# Side-chain changes in a minibinder against a bacterial transporter protein

The target is the periplasmic component of an ABC-type branched-chain amino acid transporter from Burkholderiales, possibly a single domain of it.

Target sequence: MNLAKQSQEFGLTTGKQKLATFLTFINDVDGMGLDVAKGLVFPTAFYWDTDEDTRAWTRRWQQKSGFKRAPSVVQALTYVSVSHYLNAVKAAGSFDGDKATKAMSDLPIGSKLIKNARVRPEDGRVIMDLALVQVKTPQESKAPYDYYKVLSTIPGDEAFVSLADSACPRVKKS

Starting binder sequence: SKEKEEKKILKRAMKFASLFFDDKYFNELFGGDDDDDDDDEEFDEFIDEFFDEFKERIEEIREYLS

Predicted complex (target, then binder):
């Protein structure tokens, strides 16, 4: 069973509370401490220490923001999505919402931070590859925010099940 | 002010882009499907976190479009 399917089932049973409990951001792991958080496994679109591109962006984000903490997936997704919007506005020649929407759909996202981000043609949503991560033990961690082992990569086509696939009778949705 | 106007543009960019990227991924951060109209203090603090990152790009685009 892939993690996208497992995450859907988990979300269906507990709603917002389960997402807040299960989908743990790196700042939440930092606040809990590794003694508590170790061993948790979950998918994420971004981890600062995945590769040199994510590490370089992390350093730049810290310099500009003044924060010494690692950015979470929320910061990375915000950066990429706002960057894409501003690129679309420039390409469209306008802040007009209809023109910007069209340009966002037409332009490649091309991010090195959010791997293989693209607009899915079937429904116009952005999909991306996810890293399956596990929270390190205190002994495995060598520095602040060195908190995850990347176990595998989940391709976006597998991680983001379409509504048509979710409507399949074999999937229990309610 | 100029800064106030640029922050409005950034707020619009974030809200618009969130509709394009799966809202479920952001819902826990901004209250999910709950009413997001509260005073927006947490959203304004989030805007301020990114303002220095984007202000020069917003200014450049405004000049380009003028």
């Amino acid at each position: 069973m892939n993690l996208a399917k497992q995450s859907q089932e988990f979300g269906l049973t507990t709603g917002k509370q389960k997402l807040a409990t299960f989908l743990t951001f790196i700042n939440d792991v930092d606040g809990m401490g590794l003694d508590v958080a170790k061993g948790l496994v979950f998918p994420t679109a971004f981890y600062w220490d995945t590769d040199e591109d994510t590490r370089a962006w992390t350093r730049r984000w810290q310099q500009k923001s003044g924060f010494k903490r690692a950015p979470s997936v929320v910061q990375a997704l915000t950066y990429v999505s706002v960057s894409h919007y501003l690129n679309a506005v420039k390409a469209a020649g306008s802040f007009d919402g209809d023109k910007a929407t069209k340009a966002m759909s037409d332009l490649p996202i091309g991010s090195k931070l959010i791997k293989n981000a693209r607009v899915r043609p079937e429904d116009g949503r952005v999909i991306m590859d996810l890293a399956l991560v596990q929270v390190k033990t205190p002994q495995e961690s060598k520095a602040p925010y060195d908190y995850y082992k990347v176990l595998s990569t989940i391709p976006g086509d597998e991680a983001f099940v379409s509504l048509a696939d979710s409507a399949c009778p074999r999937v229990k949705k309610s | 002010s100029k800064e106030k106007e640029e922050k409005k543009i950034l707020k619009r960019a974030m809200k618009f882009a969130s509709l394009f990227f799966d809202d479920k991924y952001f819902n826990e951060l901004f209250g999910g499907d709950d009413d997001d109209d509260d005073d927006d203090e947490e959203f304004d603090e989030f805007i301020d976190e990114f303002f220095d990152e984007f202000k020069e790009r917003i200014e450049e685009i405004r000049e380009y479009l003028s």

All structures and binding effects here are predicted by computation, with no experimental measurements behind them.

## Trial 1: E28D

The calculation is indifferent to E28D. In the binder's second helix, E28 has no steady partner, while the shorter aspartate lies against target L3. The charge is conserved and the new contact brings no evident benefit, so the parent sequence, the best design so far, is kept.

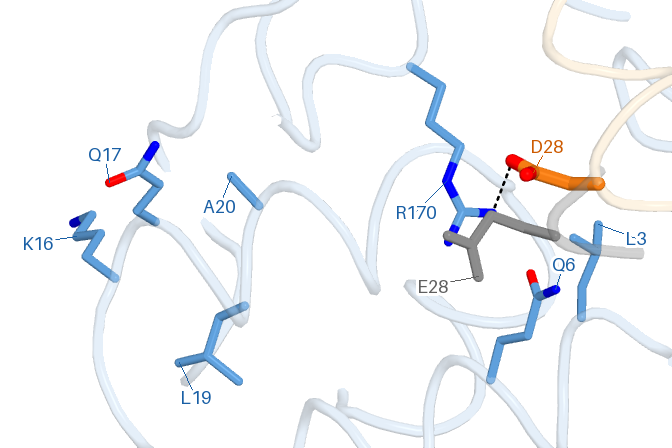
E28D near target L3, with the old side chain gray, the new one orange and target residues blue. Here and below, any dashes link polar atoms that lie close in one sampled model; the text goes by what most predictions agree on, which may be fewer bonds.

## Trial 2: F21L and E49D

Together, F21L and E49D are strongly disfavored. In the parent, the binder's loop residue F21 touches target S81, V126 and M128, while E49, in the third helix, meets target W61 and F67 and hydrogen-bonds to Q75. Both replacements are smaller and may fall short of these partners, but the variant cannot be placed reliably on the target, so the cause stays open.

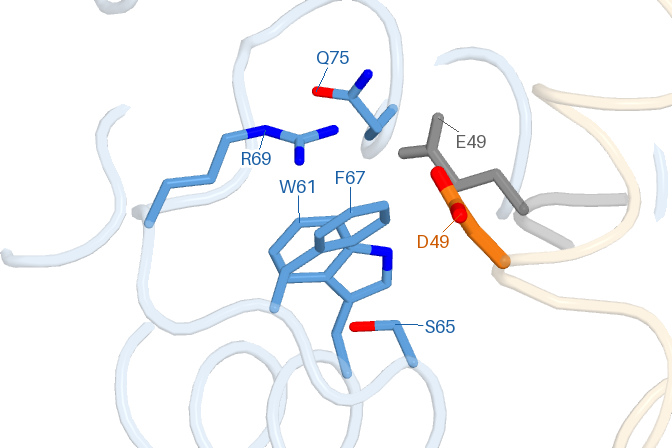
E49D beside target W61, F67 and Q75.

## Trial 3: D33E and L65Q

The calculation strongly disfavors D33E with L65Q. Binder D33 lies in a loop without steady target contact, whereas L65, ending the third helix, covers target G93, S94 and F95. No trustworthy complex emerges. A polar amide in place of leucine beside the aromatic ring is the likelier culprit, though it is not tested alone.

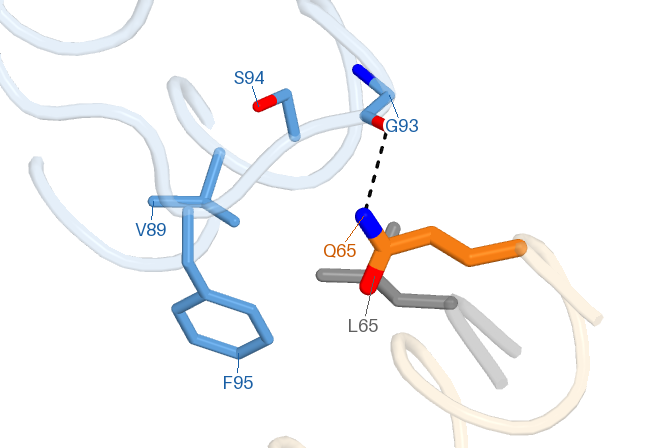
L65Q beside target G93, S94 and F95.

## Trial 4: E28A and L29Q

E28A with L29Q is about neutral. The alanine only grazes target T21 and F25, and glutamine keeps the leucine's contact with target V74. In this pose the end of the second helix seems tolerant, and the parent stays.

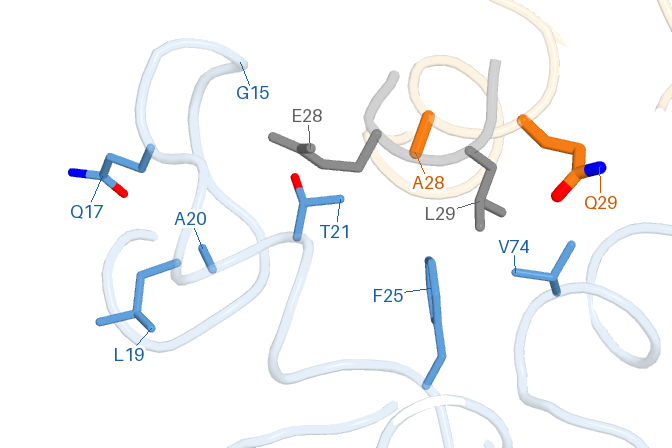
E28A and L29Q near target T21, F25 and V74.

## Trial 5: F26T and F54L

F26T and F54L are strongly disfavored as a pair. Binder F26 rests on target L77, and F54, in the third helix, spreads across target Y79, V82, S83 and L86. Removing both rings plausibly sacrifices too much nonpolar surface, but the resulting complex is too uncertain to show which loss matters.

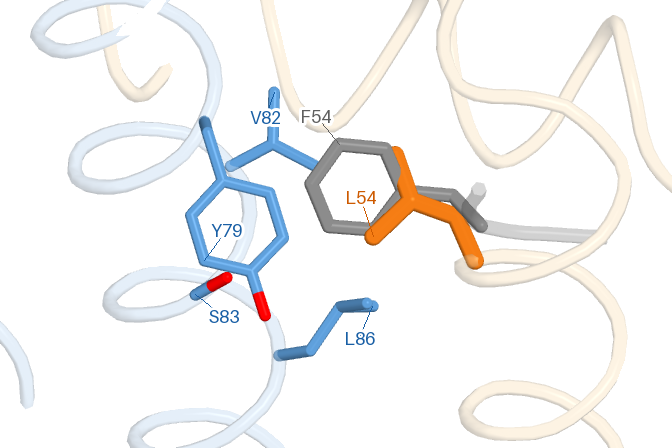
F54L against target Y79, V82, S83 and L86.

## Trial 6: E49S and F50Y

The calculation disfavors E49S with F50Y. Serine gives up the glutamate's contacts, including the hydrogen bond to target Q75, and reaches only S65. Tyrosine keeps target Y79 but trades Q75 and T78 for W61 and K64. Binder D22 also loses its salt bridge to target R125, so several losses could contribute.

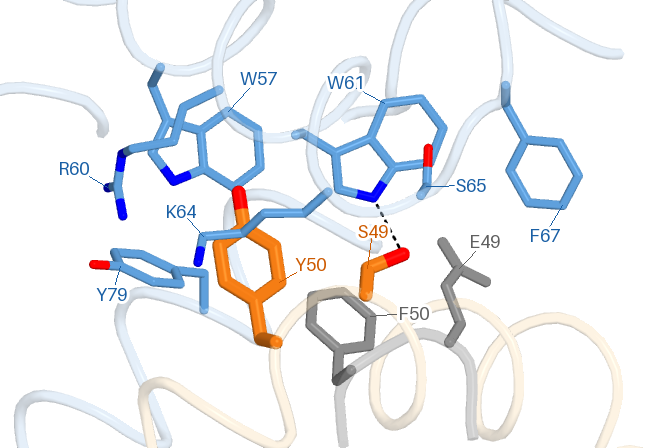
E49S and F50Y among target W61, K64, S65 and Y79.

## Trial 7: F16T

F16T is favored by the calculation. This first-helix position touches target Y85 with either side chain, so no new contact explains the gain. A compact residue may simply fit better here than a large ring. T16 enters the parent sequence.

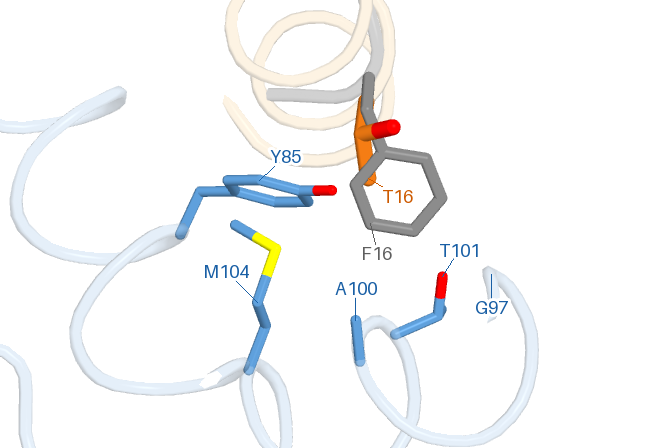
F16T beside target Y85.

## Trial 8: R62W and L65N

R62W with L65N is disfavored. Binder R62 leans on target F95, whereas tryptophan finds no lasting partner. Asparagine merely brushes the target's G93 to F95 loop, which L65 covers. Both glutamine and asparagine at position 65 thus appear in disfavored pairs, suggesting a preference for a nonpolar residue.

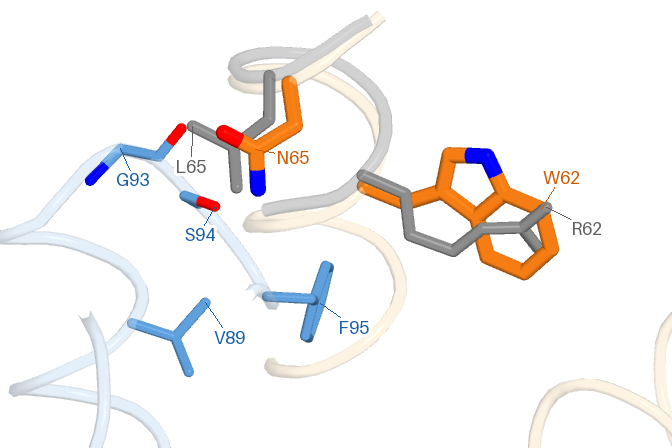
R62W and L65N near target G93, S94 and F95.

## Trial 9: L19M and F21M

The calculation favors L19M with F21M, and the binder shifts on the target. L19, in the first helix, has no steady contact, but M19 reaches target M104, V119 and V126, and its backbone hydrogen-bonds to R125 and to the V126 backbone. Position 21 leaves target S81 and V126 for V74 and L77.

Flexible, nonpolar methionines may let the binder settle against the target's strand, although their separate contributions are unknown. Both are carried forward.

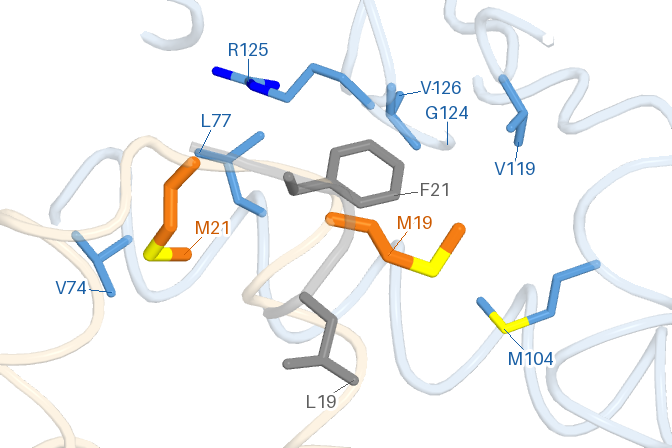
L19M and F21M near target V74, L77, M104, V119 and V126, with the old binder overlaid on the new pose.

## Trial 10: Y25E and E49L

Y25E with E49L is strongly favored. In the shifted pose, binder Y25 hydrogen-bonds to the target T21 backbone and touches target F25; glutamate keeps only the latter contact. Binder E49 hydrogen-bonds to target W61 and touches S65, while leucine nestles against W61, K64 and S65.

Leucine plausibly suits the tryptophan ring and the lysine's hydrocarbon stem better than a carboxylate does, but neither change is isolated. Both join the parent sequence.

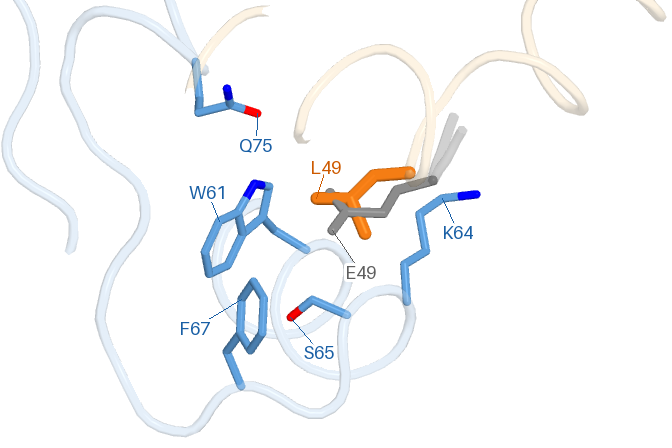
E49L against target W61, K64 and S65.

## Trial 11: K24E

K24E makes little difference to the calculation. Binder K24, in the second helix, hydrogen-bonds to the target T21 backbone and touches F25, whereas glutamate holds no steady contact. These interactions appear dispensable, though the parent retains K24.

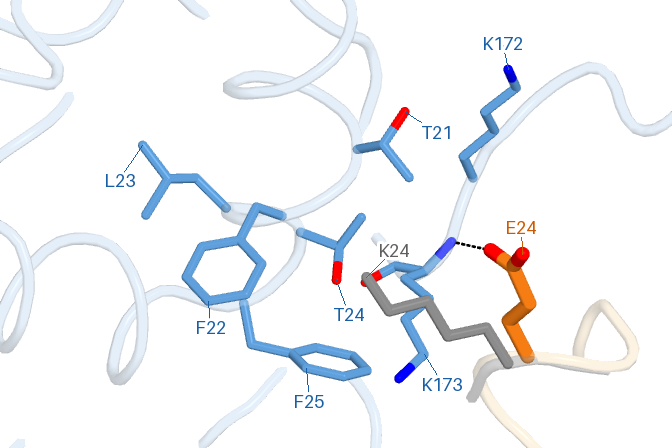
K24E near target T21 and F25.

## Trial 12: T16Y and K24E

The calculation strongly disfavors T16Y with K24E. Tyrosine keeps threonine's contacts with target Y85 and M104 and adds hydrogen bonds to T101 and the G97 backbone, while E24 touches target T21. However, binder L10 and M14 both lose target V82.

Since K24E alone is neutral, suspicion falls on tyrosine. Its bulk may displace the first helix, consistent with threonine also being preferred to phenylalanine.

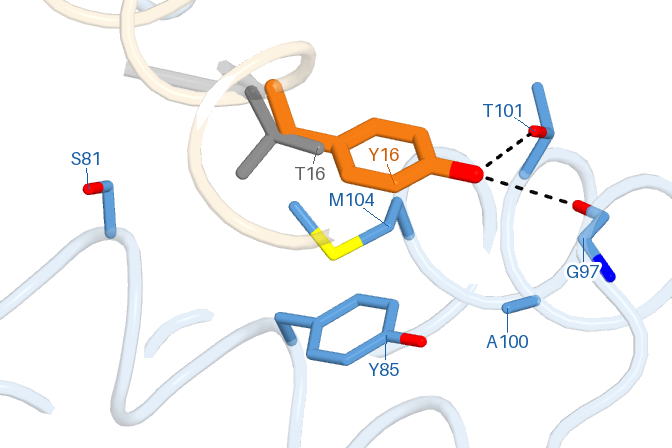
T16Y among target Y85, G97, T101 and M104.

## Trial 13: D22S and K24E

Combining D22S with K24E is disfavored. The binder's loop residue D22 only skims target L3 and R125, serine skims R125 alone, and E24 brushes target L23. These light contacts explain little, but the neutrality of K24E alone points toward the serine.

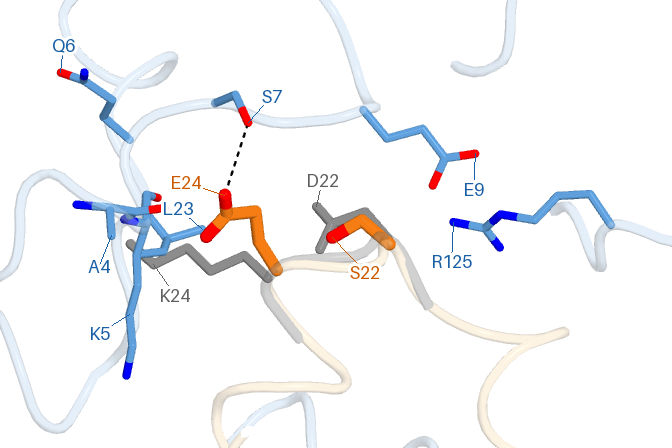
D22S and K24E near target L23 and R125.

## Trial 14: K24E and R57D

K24E with R57D is strongly disfavored by the calculation. Binder R57, in the third helix, hydrogen-bonds to target S83 and N87. Aspartate is shorter, cannot act as a side-chain donor, and only grazes target L86. E24 makes just faint contacts, but it is tolerated alone, so losing the arginine probably accounts for the drop.

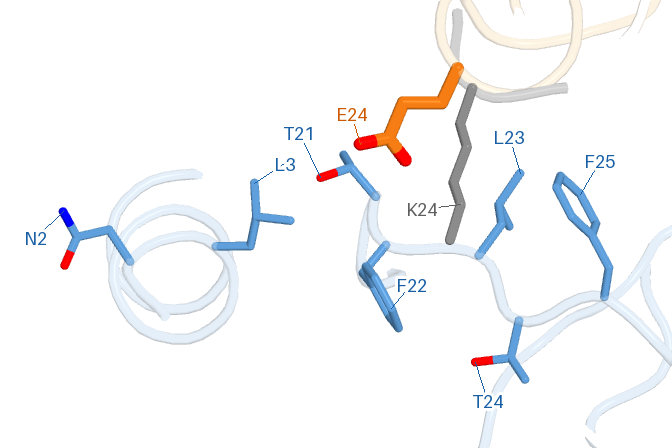
K24E near target L3, T21 and F25.

## Trial 15: K24E and L29Q

The calculation disfavors K24E with L29Q. E24 moves to target F22, and glutamine keeps target V74 but loses T78, which L29 reaches in the current pose. L29Q was tolerated in trial 4, when leucine touched only V74, so its cost may depend on the pose or the accompanying change.

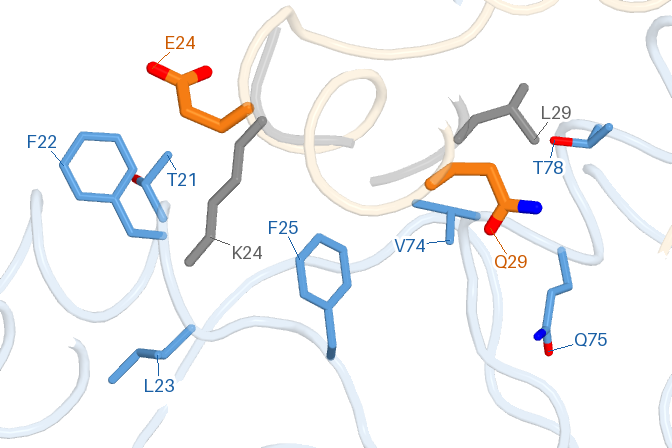
K24E and L29Q near target F22, V74 and T78.

## Trial 16: D52N and I61A

D52N and I61A are jointly disfavored. Position 52 goes from no steady contact to a faint one with target K64 and S65. Further along the third helix, I61 sits among target L86, K90 and F95, of which alanine reaches only F95. Lost nonpolar packing is the more plausible cause.

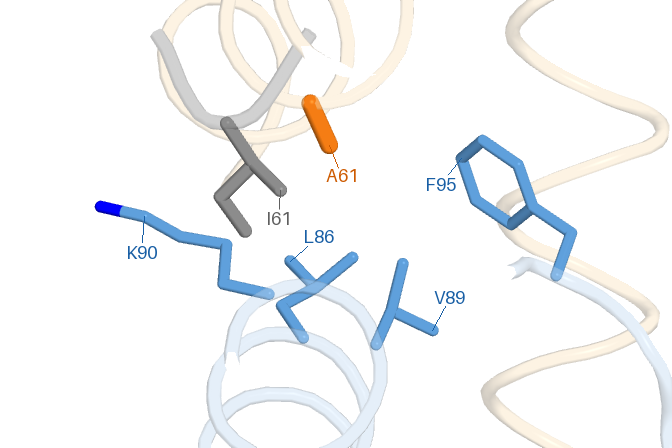
I61A among target L86, K90 and F95.

## Trial 17: D22S

On its own, D22S is disfavored. Serine still only brushes target R125, while binder M21 loses target T78 and binder E42 loses its hydrogen bond to S72. The aspartate may shape the loop or attract R125 from a distance, though its direct contacts do not settle this.

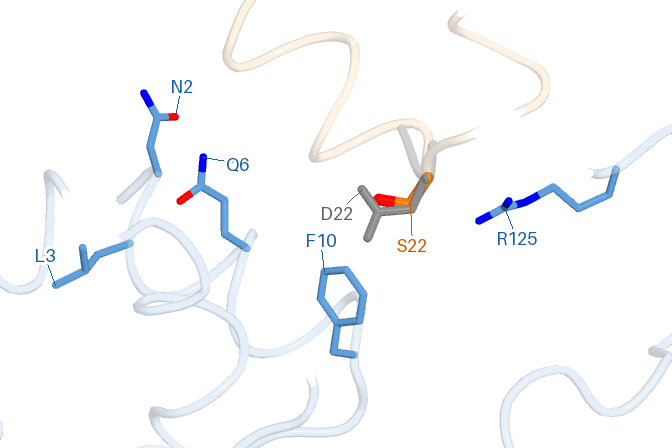
D22S near target L3 and R125.

## Trial 18: T16Y and L29Q

T16Y with L29Q is strongly disfavored. Tyrosine again hydrogen-bonds to target T101 and the G97 backbone, and glutamine again loses target T78. As in trial 12, binder L10 and M14 come away from target V82. Either change may contribute, but the repetition suggests that tyrosine's extra bonds cannot repay the disturbed packing.

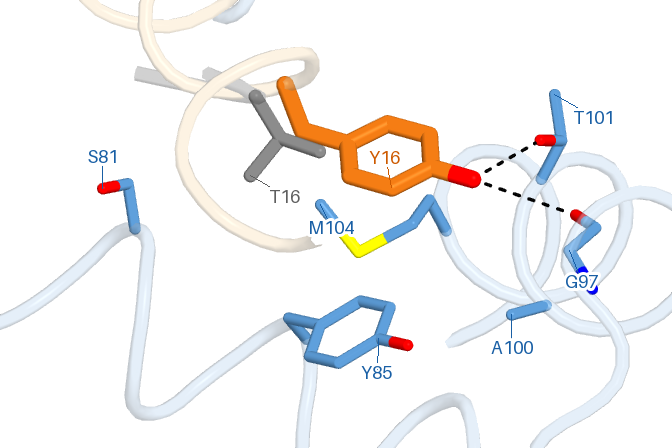
T16Y beside target Y85, G97, T101 and M104.

## The resulting design

The best design is the one from trial 10, carrying F16T, L19M, F21M, Y25E and E49L. The calculation strongly favors it over the start and models its interface with confidence.

Final binder sequence: SKEKEEKKILKRAMKTASMFMDDKEFNELFGGDDDDDDDDEEFDEFIDLFFDEFKERIEEIREYLS

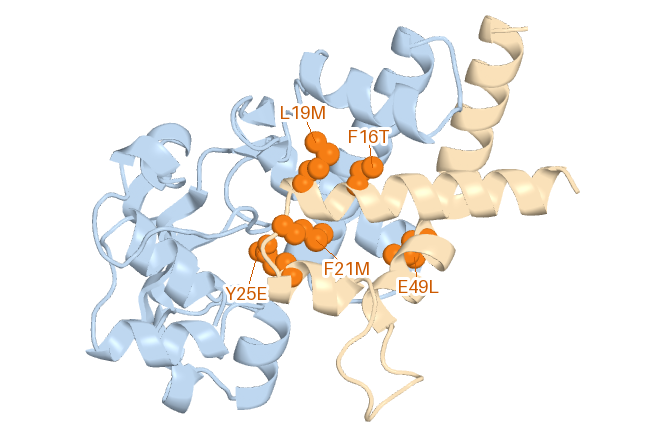
The final complex, with the target pale blue, the binder pale orange and side chains differing from the start as orange spheres.

## What the target asks of a binder

The predictions favor broad nonpolar coverage of the target helix running from V74 to L86, supplied by binder L10, M14, F20, M21, L29, F46, F50 and F54, with I61 and L65 extending it to target F95. They favor a compact residue at binder position 16, beside target Y85. Methionines at 19 and 21 are favored as a pair, with M19 reaching target V119 and V126, and so is leucine at 49, facing target W61, together with glutamate at 25.

Among polar binder residues, the predictions support keeping R57, which bonds to target S83 and N87, and the acidic D22, while K24 appears replaceable. They argue against large aromatic rings at 16 and, less certainly because the changes come in pairs, against smaller side chains at 54 and 61 or polar ones at 29 and 65. Throughout, a new hydrogen bond is worth weighing against the packing it disturbs elsewhere.